Antibody variants against a Kazal-like domain

The antibody Fv covers a surface built from a loop carrying both charges, a short strand and one face of a helix, with other loops at the edges. This surface belongs to a Kazal-like domain-containing protein from Alphaproteobacteria. All structures here, and all verdicts on whether binding rises, falls or holds, are computed rather than measured.

Target sequence: MLKGLAGAAVLLLAACSSNGAGDADRVGIPTGETGGMCAGVAGVRCNNDFDYCAMPDGECRGIADAAGTCAKKPEACTRDYRPVCGCDGRTYSNACTAKAAGTSVAAEGPCGS

Starting antibody: VH: QVQLQESGPGLVKPSETLSLTCTVSGFSISKALWHWVRQAPGKGLEWLGVIFPSGKTDYNTPFTSRLTISVDTSKNQFSLKLSSVTAADTAVYYCARTRRNLIAHWGQGTLVTVSS VL: EIVLTQSPDFQSVTPKEKVTITCRASQSVDTALHWYQQKPDQSPKLLIKHADTLQSGIPSRFSGSGSGTDFTLTINSLEAEDAATYYCQQNFSKLDTFGQGTKLEIK

Backbone model:
């Protein structure tokens, strides 16, 4: 059989599905929706006010192509003091409070330390 | 959507225990922080304490010996008990929920009068 | 305990005026300072969060500023419906505190 044809069609479909690239393509979630892609301070904002652009710690530090995932803001935070510098350039009492305010963590410690 | 309703006796005798319940509807009590705040007539807001999903509590310093905040997850309720009350404890008592780590949804408040 | 001191305690104001209310914290609270509005016989309502961010549904005539110890709530063109008591609140420490309140009356 042109099992090579059927295999090519299957491989073409599999190759399209196996590209492993962009998160939005993988899960089909539009950019800016919960679970979809966002760029931190310099890029696309999350569409929903209850989301923040979740980025790995430190990745928002002026890197224009850094990407994140829209995730829901924490509803409740512990009150421990372990200050962080948010991606918005403001100091927060801990990582959770930064995220609840709508920003990811740029660095441990207060801004400017 | 989220609704908080305070309930309990409106009159409490001095030296007795003030007991209030906040019934939460439209939201799971295990997924937020829950506050009690009071306001004496003509006075400002006074934060009493908070209970965490873990059951941990933080109480305002003057109340640490008299205040108990607790949760009943099966009834989706949390409560306040304030022992050894005096006339100074006469106030409107509010229950409240955090949203995004802020006190954002308040009950309507219930007046409790401490009087003989 | 972090003490929040508001100024003034009371202000009688004319509609359309710009009103400024201040809140001073006894120690730094970074941006963990929030403003509430309470109209007579009503529950408090969150107005400004994180020092300068308007809560959803709040009119744009309200604004906030400050960080650390000194904070300001501004009403740019006062409406009659803004007659209320305003409270600052901090959640930086384990113990939340409120300012003593600033009552605004309309002349």
């Amino acid at each position: 059989m042109l099992k090579g044809l059927a295999g090519a069609a299957v491989l073409l479909l599999a190759a399209c599905s196996s590209n492993g690239a962009g998160d939005a393509d993988r899960v089909g979630i539009p950019t800016g929706e919960t679970g979809g892609m966002c760029a931190g301070v310099a890029g696309v904002r999350c569409n929903n006010d209850f989301d923040y652009c979740a980025m790995p710690d430190g990745e928002c530090r002026g890197i224009a192509d850094a990407a994140g995932t829209c995730a829901k803001k924490p509803e409740a935070c512990t009150r421990d003091y372990r200050p962080v510098c948010g991606c918005d350039g403001r100091t927060y009492s801990n990582a959770c409070t930064a995220k609840a305010a709508g920003t990811s963590v740029a660095a441990e410690g207060p801004c400017g330390s | 959507q989220v609704q908080l309703q305070e309930s309990g006796p409106g009159l409490v005798k001095p030296s007795e225990t003030l007991s209030l319940t906040c019934t939460v509807s439209g939201f799971s009590i295990s997924k937020a922080l829950w506050h009690w705040v009071r306001q004496a007539p003509g006075k400002g807001l006074e934060w009493l304490g908070v209970i965490f999903p873990s059951g941990k509590t933080d109480y305002n310093t003057p109340f640490t010996s008299r205040l108990t905040i607790s949760v009943d997850t099966s009834k989706n309720q949390f409560s306040l008990k304030l022992s050894s009350v005096t006339a100074a404890d006469t106030a409107v008592y509010y229950c409240a929920r955090t949203r995004r780590n802020l006190i954002a949804h308040w009950g309507q408040g219930t007046l409790v009068t401490v009087s003989s | 305990e972090i003490v929040l001191t508001q100024s003034p305690d009371f202000q009688s104001v004319t509609p359309k005026e710009k009103v400024t209310i201040t809140c001073r914290a006894s120690q730094s609270v970074d941006t963990a300072l929030h403003w509430y509005q309470q109209k007579p016989d009503q529950s408090p309502k969150l107005l400004i969060k994180h020092a300068d961010t308007l809560q959803s549904g709040i009119p744009s005539r309200f604004s906030g500023s400050g960080s650390g110890t000194d904070f300001t709530l501004t009403i740019n063109s006062l409406e009659a419906e803004d007659a209320a008591t305003y409270y600052c609140q901090q959640n930086f420490s384990k113990l939340d505190t409120f300012g003593q309140g600033t009552k605004l009356e309309i002349k």

Numbering runs sequentially along each chain and follows no antibody scheme. Each variant is made from, and compared with, the best so far, called the working design.

Design 1. Light-chain Asp96 forms a salt bridge with target Arg79. Is p.Asp96Gln predicted to hurt or help binding?

Result: It hurts badly, and the variant cannot be placed reliably on the target. Glutamine is polar but neutral, so the missing charge is the likely cause.

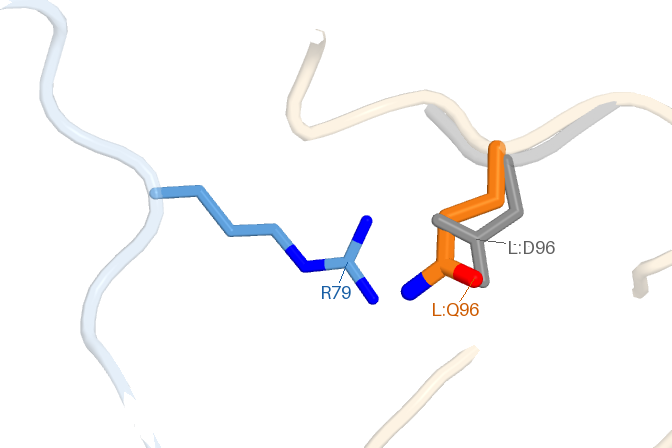
Light-chain p.Asp96Gln is overlaid on the earlier pose near target Arg79, with the old side chain gray, the new one orange and the target blue. In every panel, a dashed line is a polar contact in that particular model; only those that persist from model to model count as bonds in the text.

Design 2. Heavy-chain Arg99 only grazes target Glu75. Would p.Arg99Asn be expected to raise or lower binding?

Result: Lower it, most likely, and the binding geometry becomes uncertain. Arginine may attract the glutamate from a distance or support its own loop, CDR-H3.

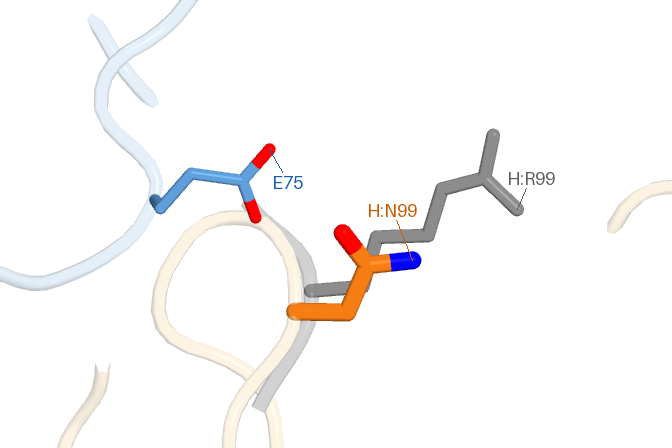
Heavy-chain p.Arg99Asn is shown with target Glu75.

Design 3. Light-chain Leu95 has no lasting contact with the target. Does p.Leu95Glu leave predicted binding intact?

Result: Yes, essentially untouched. Glutamate finds no steady partner either, which probably explains the tolerance. The working design keeps leucine.

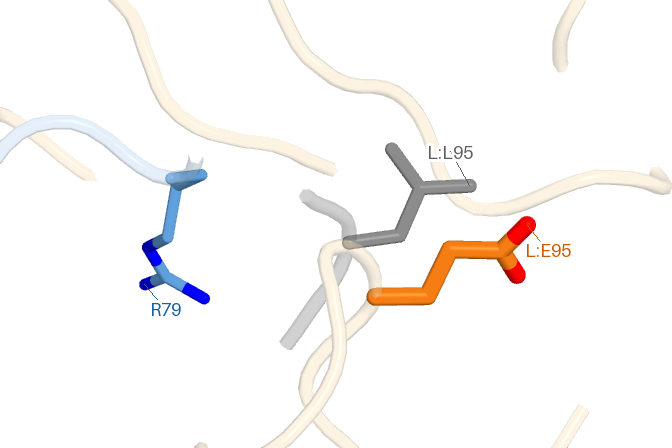
Light-chain p.Leu95Glu is shown with target Arg79.

Design 4. Is heavy-chain p.Arg99Tyr, replacing the arginine that brushes target Glu75, predicted to hurt or help binding?

Result: It hurts severely, and no dependable complex emerges. Neither a small amide nor an aromatic ring stands in for this arginine, suggesting that its charge or flexible reach matters.

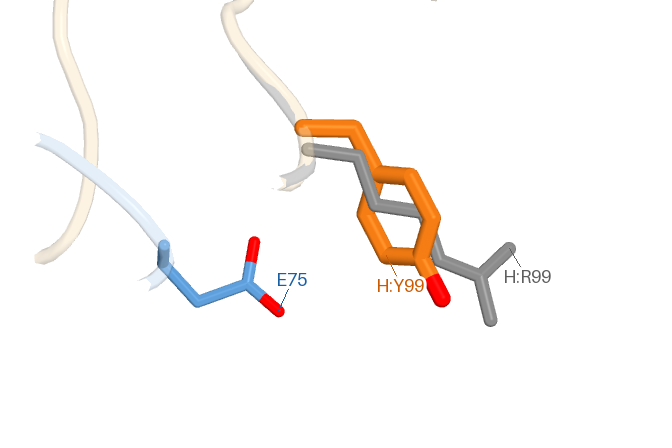
Heavy-chain p.Arg99Tyr is shown with target Glu75.

Design 5. Heavy-chain Ala32 lightly touches target Ala76, and heavy-chain Thr98 hydrogen-bonds to the backbone of target Glu75. Would p.Ala32Met with p.Thr98Asn be expected to raise or lower binding?

Result: Lower it sharply, most likely, with the placement unresolved. Methionine may crowd the loop, or asparagine may miss the hydrogen bond, but their effects cannot be separated.

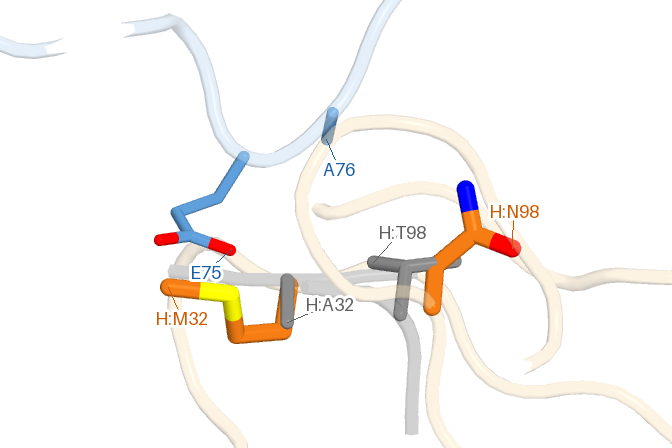
Heavy-chain p.Ala32Met and p.Thr98Asn are shown with target Glu75 and Ala76.

Design 6. Heavy-chain Val50 skims target Arg79. Heavy-chain Asn101 hydrogen-bonds to the target backbone at Glu75 and Cys77 and rests against that cysteine. Do p.Val50Glu and p.Asn101Asp leave predicted binding intact?

Result: Yes, about unchanged, and neither is kept. Aspartate retains the asparagine's contacts and adds a salt bridge to target Arg79. However, that arginine loses its bridge to light-chain Asp96 and its hydrogen bond to the backbone of light-chain Ser93. Gains and losses appear to cancel.

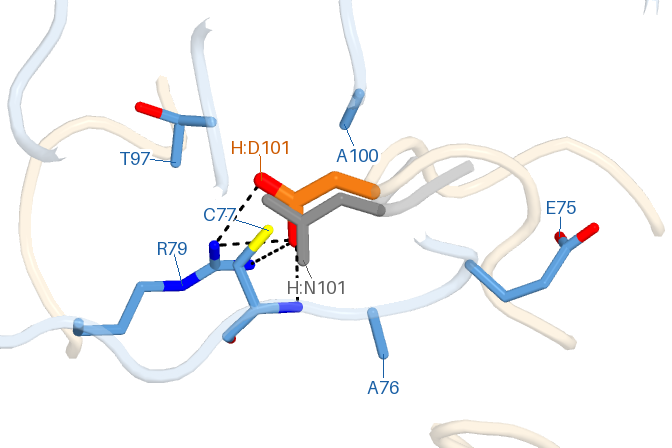
Heavy-chain p.Asn101Asp is shown with target residues including Glu75, Cys77 and Arg79.

Design 7. Heavy-chain Val50 scarcely reaches target Arg79, and light-chain Lys49, in the framework, just meets target Asp49. Is heavy-chain p.Val50Ile with light-chain p.Lys49Thr predicted to hurt or help binding?

Result: It hurts, and the new contacts are uncertain. Either extra bulk near the arginine or lost attraction to the aspartate could be responsible.

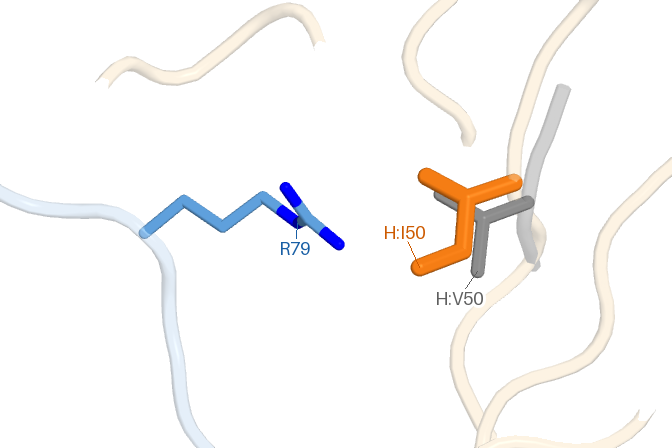
Heavy-chain p.Val50Ile is shown with target Arg79.

Design 8. Heavy-chain Leu33 and Phe52 lie against target Ala76 and Arg79, respectively. Would p.Leu33Thr with p.Phe52Arg be expected to raise or lower binding?

Result: Lower it greatly, most likely, with no clear binding orientation. Threonine offers less nonpolar surface, and the new arginine could repel the target's. Either or both may matter.

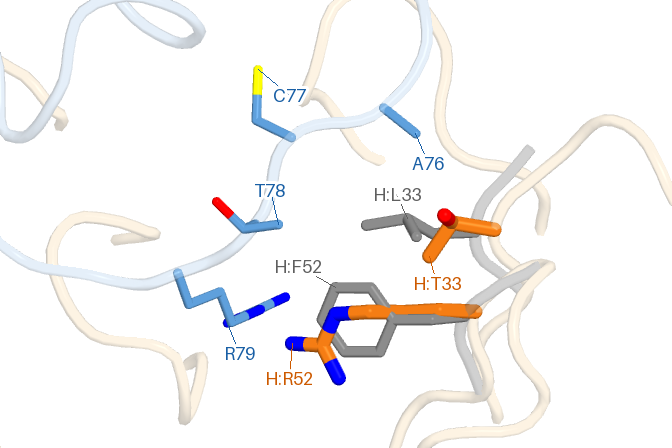
Heavy-chain p.Leu33Thr and p.Phe52Arg are overlaid on the earlier pose beside target Ala76 through Arg79.

Design 9. Light-chain Thr31 sits against target Arg90. Does p.Thr31Asp leave predicted binding intact?

Result: No, it impairs binding severely, and the model settles on no trustworthy arrangement. An acid beside arginine looks attractive, but light-chain Asp52 already pairs with this one. A second acid may repel the first while sacrificing threonine's packing.

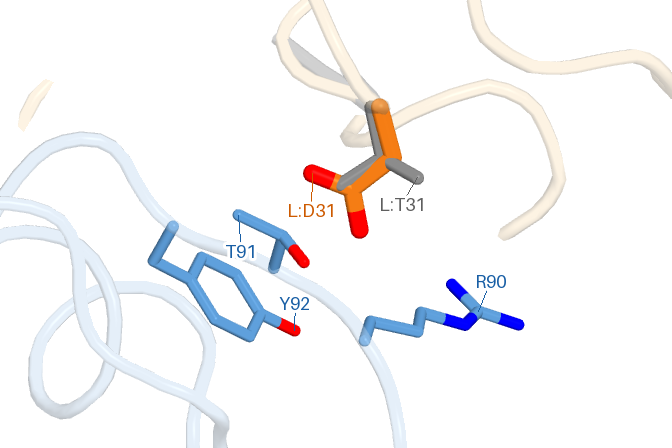
Light-chain p.Thr31Asp is overlaid on the earlier pose beside target Arg90, Thr91 and Tyr92.

Design 10. Light-chain His50 leans on Ala101 in the target helix. Is p.His50Phe predicted to hurt or help binding?

Result: It hurts, leaving the fit in doubt. Phenylalanine is larger and lacks ring nitrogens, so this spot may prefer histidine's size or polarity.

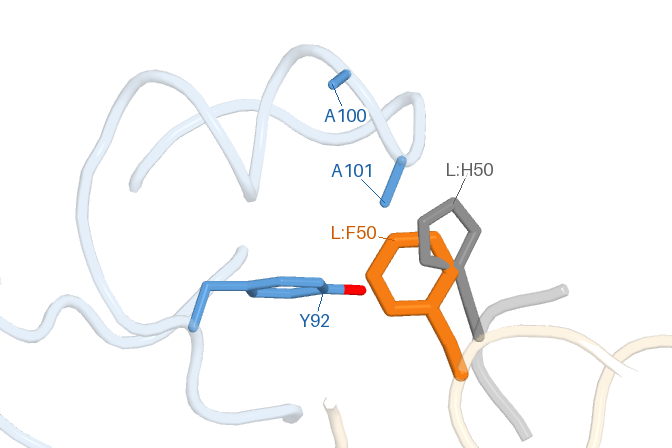
Light-chain p.His50Phe is shown with target Tyr92, Ala100 and Ala101.

Design 11. Heavy-chain Ala32 makes only glancing contact with target Ala76. Would p.Ala32Gly be expected to raise or lower binding?

Result: Lower it a great deal, most likely, and the complex is poorly defined. So faint a contact does not explain the loss, though glycine may loosen CDR-H1.

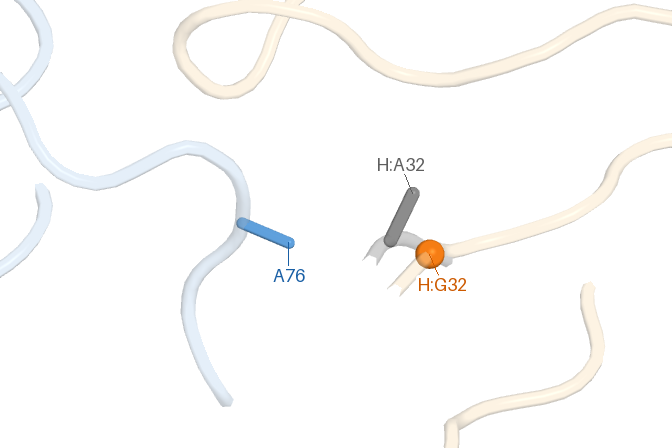
Heavy-chain p.Ala32Gly is shown with target Ala76.

Design 12. Heavy-chain Arg100 lies across target Asp49, Phe50 and Lys73, forming a salt bridge with the aspartate but approaching the lysine's like charge. Its backbone hydrogen-bonds to target Glu75. Does p.Arg100His leave predicted binding intact?

Result: Yes, and it improves it, so this becomes the working design. Histidine keeps the backbone bond and the packing against target Phe50 and Lys73. It is mostly neutral, and relief from repulsion plausibly outweighs the lost salt bridge.

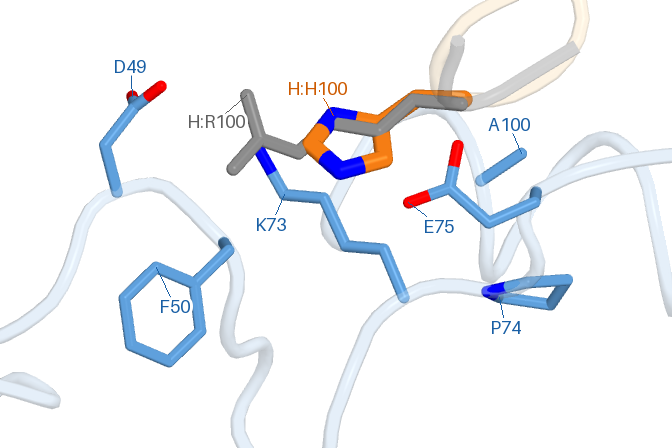
Heavy-chain p.Arg100His is shown with target residues including Asp49, Phe50, Lys73 and Glu75.

Design 13. Light-chain Asp30 rests on Thr91 in the target strand. Is p.Asp30Tyr predicted to hurt or help binding?

Result: It helps greatly and joins the working design. Tyrosine rests on the same threonine, while light-chain Lys94 stops packing against target Arg79. The contacts alone do not explain the gain, but a ring may cover the strand better and cost less to bury than a charge.

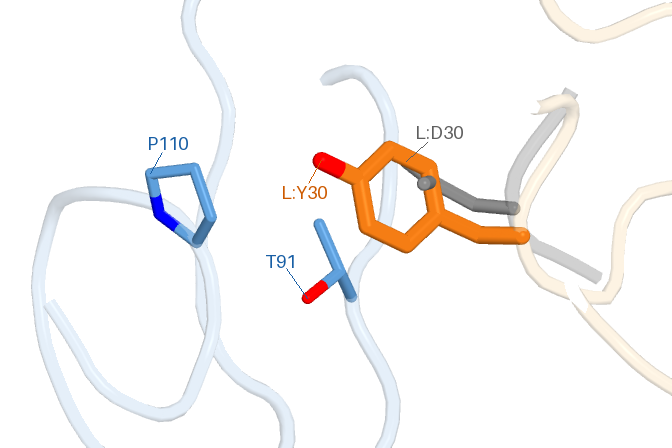
Light-chain p.Asp30Tyr is shown with target Thr91 and Pro110.

Design 14. Light-chain Ser93 now only brushes target Arg79. Would p.Ser93Glu be expected to raise or lower binding?

Result: Neither; binding likely stays about the same, and serine remains. Glutamate also hardly reaches the arginine, which may be why its charge adds nothing. Elsewhere, heavy-chain Arg97 loses its salt bridge to target Glu75 without evident net cost.

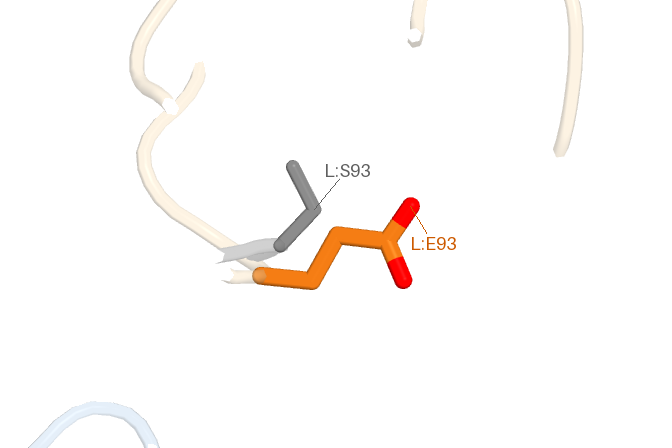
Light-chain p.Ser93Glu is shown with no target residue close enough to draw.

Design 15. Heavy-chain Phe52 now lies against target Thr78 and Arg79, and heavy-chain Arg97 forms a salt bridge with target Glu75. Do p.Phe52Glu and p.Arg97Lys leave predicted binding intact?

Result: Yes, and they improve it, so both enter the working design. Lysine keeps the bridge, while glutamate only skirts target Cys77, Thr78 and Arg79. Target Arg79 gains packing from heavy-chain Val50 and a salt bridge from heavy-chain Asp58, and heavy-chain Pro53 meets target Ala76. The loop may sit more snugly, though neither mutation can be credited alone.

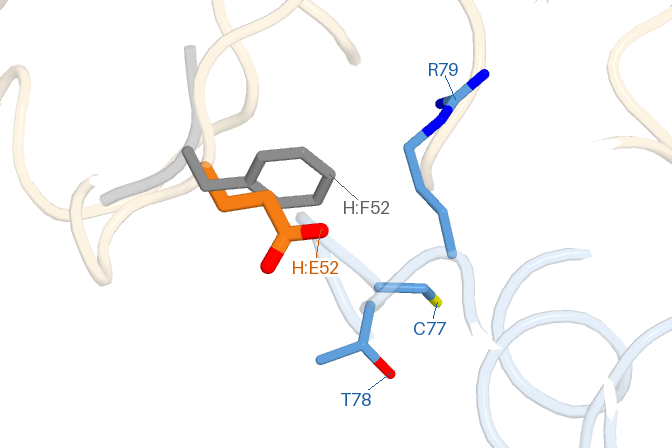
Heavy-chain p.Phe52Glu is shown with target Cys77, Thr78 and Arg79.

Design 16. Heavy-chain Asn101 holds the target backbone at Glu75 and Cys77, and light-chain Tyr30 covers target Thr91. Is heavy-chain p.Asn101Phe with light-chain p.Tyr30Gln predicted to hurt or help binding?

Result: It hurts badly, and no reliable structure is obtained. Bulky phenylalanine cannot reproduce asparagine's side-chain hydrogen bond, and glutamine gives up the ring. Both could contribute.

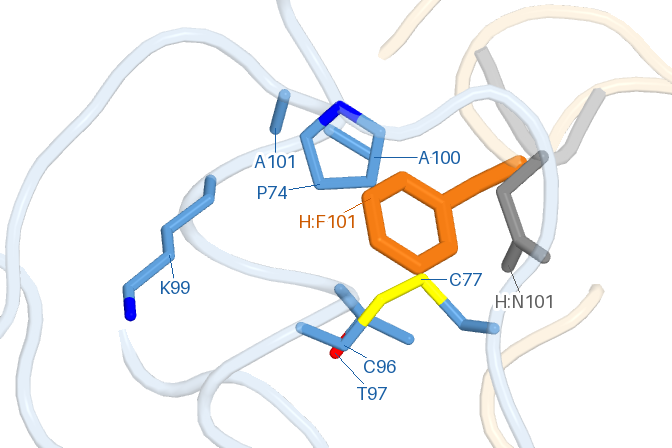
Heavy-chain p.Asn101Phe is overlaid on the earlier pose among target residues including Pro74, Cys77, Thr97 and Ala100.

Design 17. Light-chain Tyr30 covers target Thr91, while light-chain His50 touches target Ala101 and now makes a backbone hydrogen bond to target Arg90. Would p.Tyr30Ser with p.His50Val be expected to raise or lower binding?

Result: Lower it sharply, most likely. Serine still touches target Thr91 and adds a hydrogen bond to its backbone, and light-chain Lys94 regains its packing against target Arg79. Valine keeps the contact with target Ala101 but loses the bond to Arg90. Losing that bond and two rings probably outweighs the additions, with each mutation's share unknown.

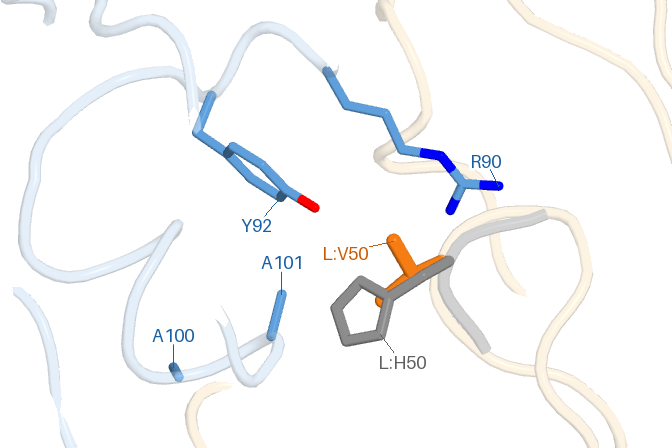
Light-chain p.His50Val is shown with target Arg90, Tyr92, Ala100 and Ala101.

The best overall is design 15, which carries heavy-chain p.Phe52Glu, p.Arg97Lys and p.Arg100His with light-chain p.Asp30Tyr. It is predicted to bind far better than the starting antibody, and its interface is modelled with confidence.

Final antibody: VH: QVQLQESGPGLVKPSETLSLTCTVSGFSISKALWHWVRQAPGKGLEWLGVIEPSGKTDYNTPFTSRLTISVDTSKNQFSLKLSSVTAADTAVYYCAKTRHNLIAHWGQGTLVTVSS VL: EIVLTQSPDFQSVTPKEKVTITCRASQSVYTALHWYQQKPDQSPKLLIKHADTLQSGIPSRFSGSGSGTDFTLTINSLEAEDAATYYCQQNFSKLDTFGQGTKLEIK

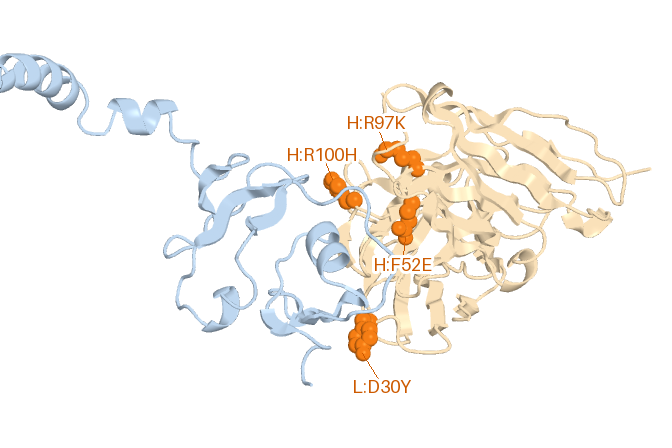
The whole final complex shows the target in pale blue, the antibody in pale orange and side chains that differ from the start as orange spheres.

Along the target loop, the predictions favor matched charges and backbone hydrogen bonds. Target Arg79 pairs with acids at light-chain 96 and heavy-chain 58, and target Glu75 with a base at heavy-chain 97. Compact polar side chains at heavy-chain 98 and 101 hold the loop's backbone, while nonpolar heavy-chain Leu33, Val50 and Pro53 supply packing. Heavy-chain Glu52 is favored together with Lys97, and histidine suits heavy-chain 100 better than arginine does beside target Lys73.

Along the strand and helix, the predictions favor light-chain Tyr30 over target Thr91, light-chain Thr31 and Asp52 at target Arg90, and light-chain His50 against target Ala101. Light-chain Phe92 covers target Tyr81 and Ser93, though no alternative is tested. The predictions argue against neutralizing light-chain Asp96, putting aspartate at light-chain 31 or phenylalanine at light-chain 50, and treating heavy-chain Ala32 and Arg99 as free to change because their contacts look slight.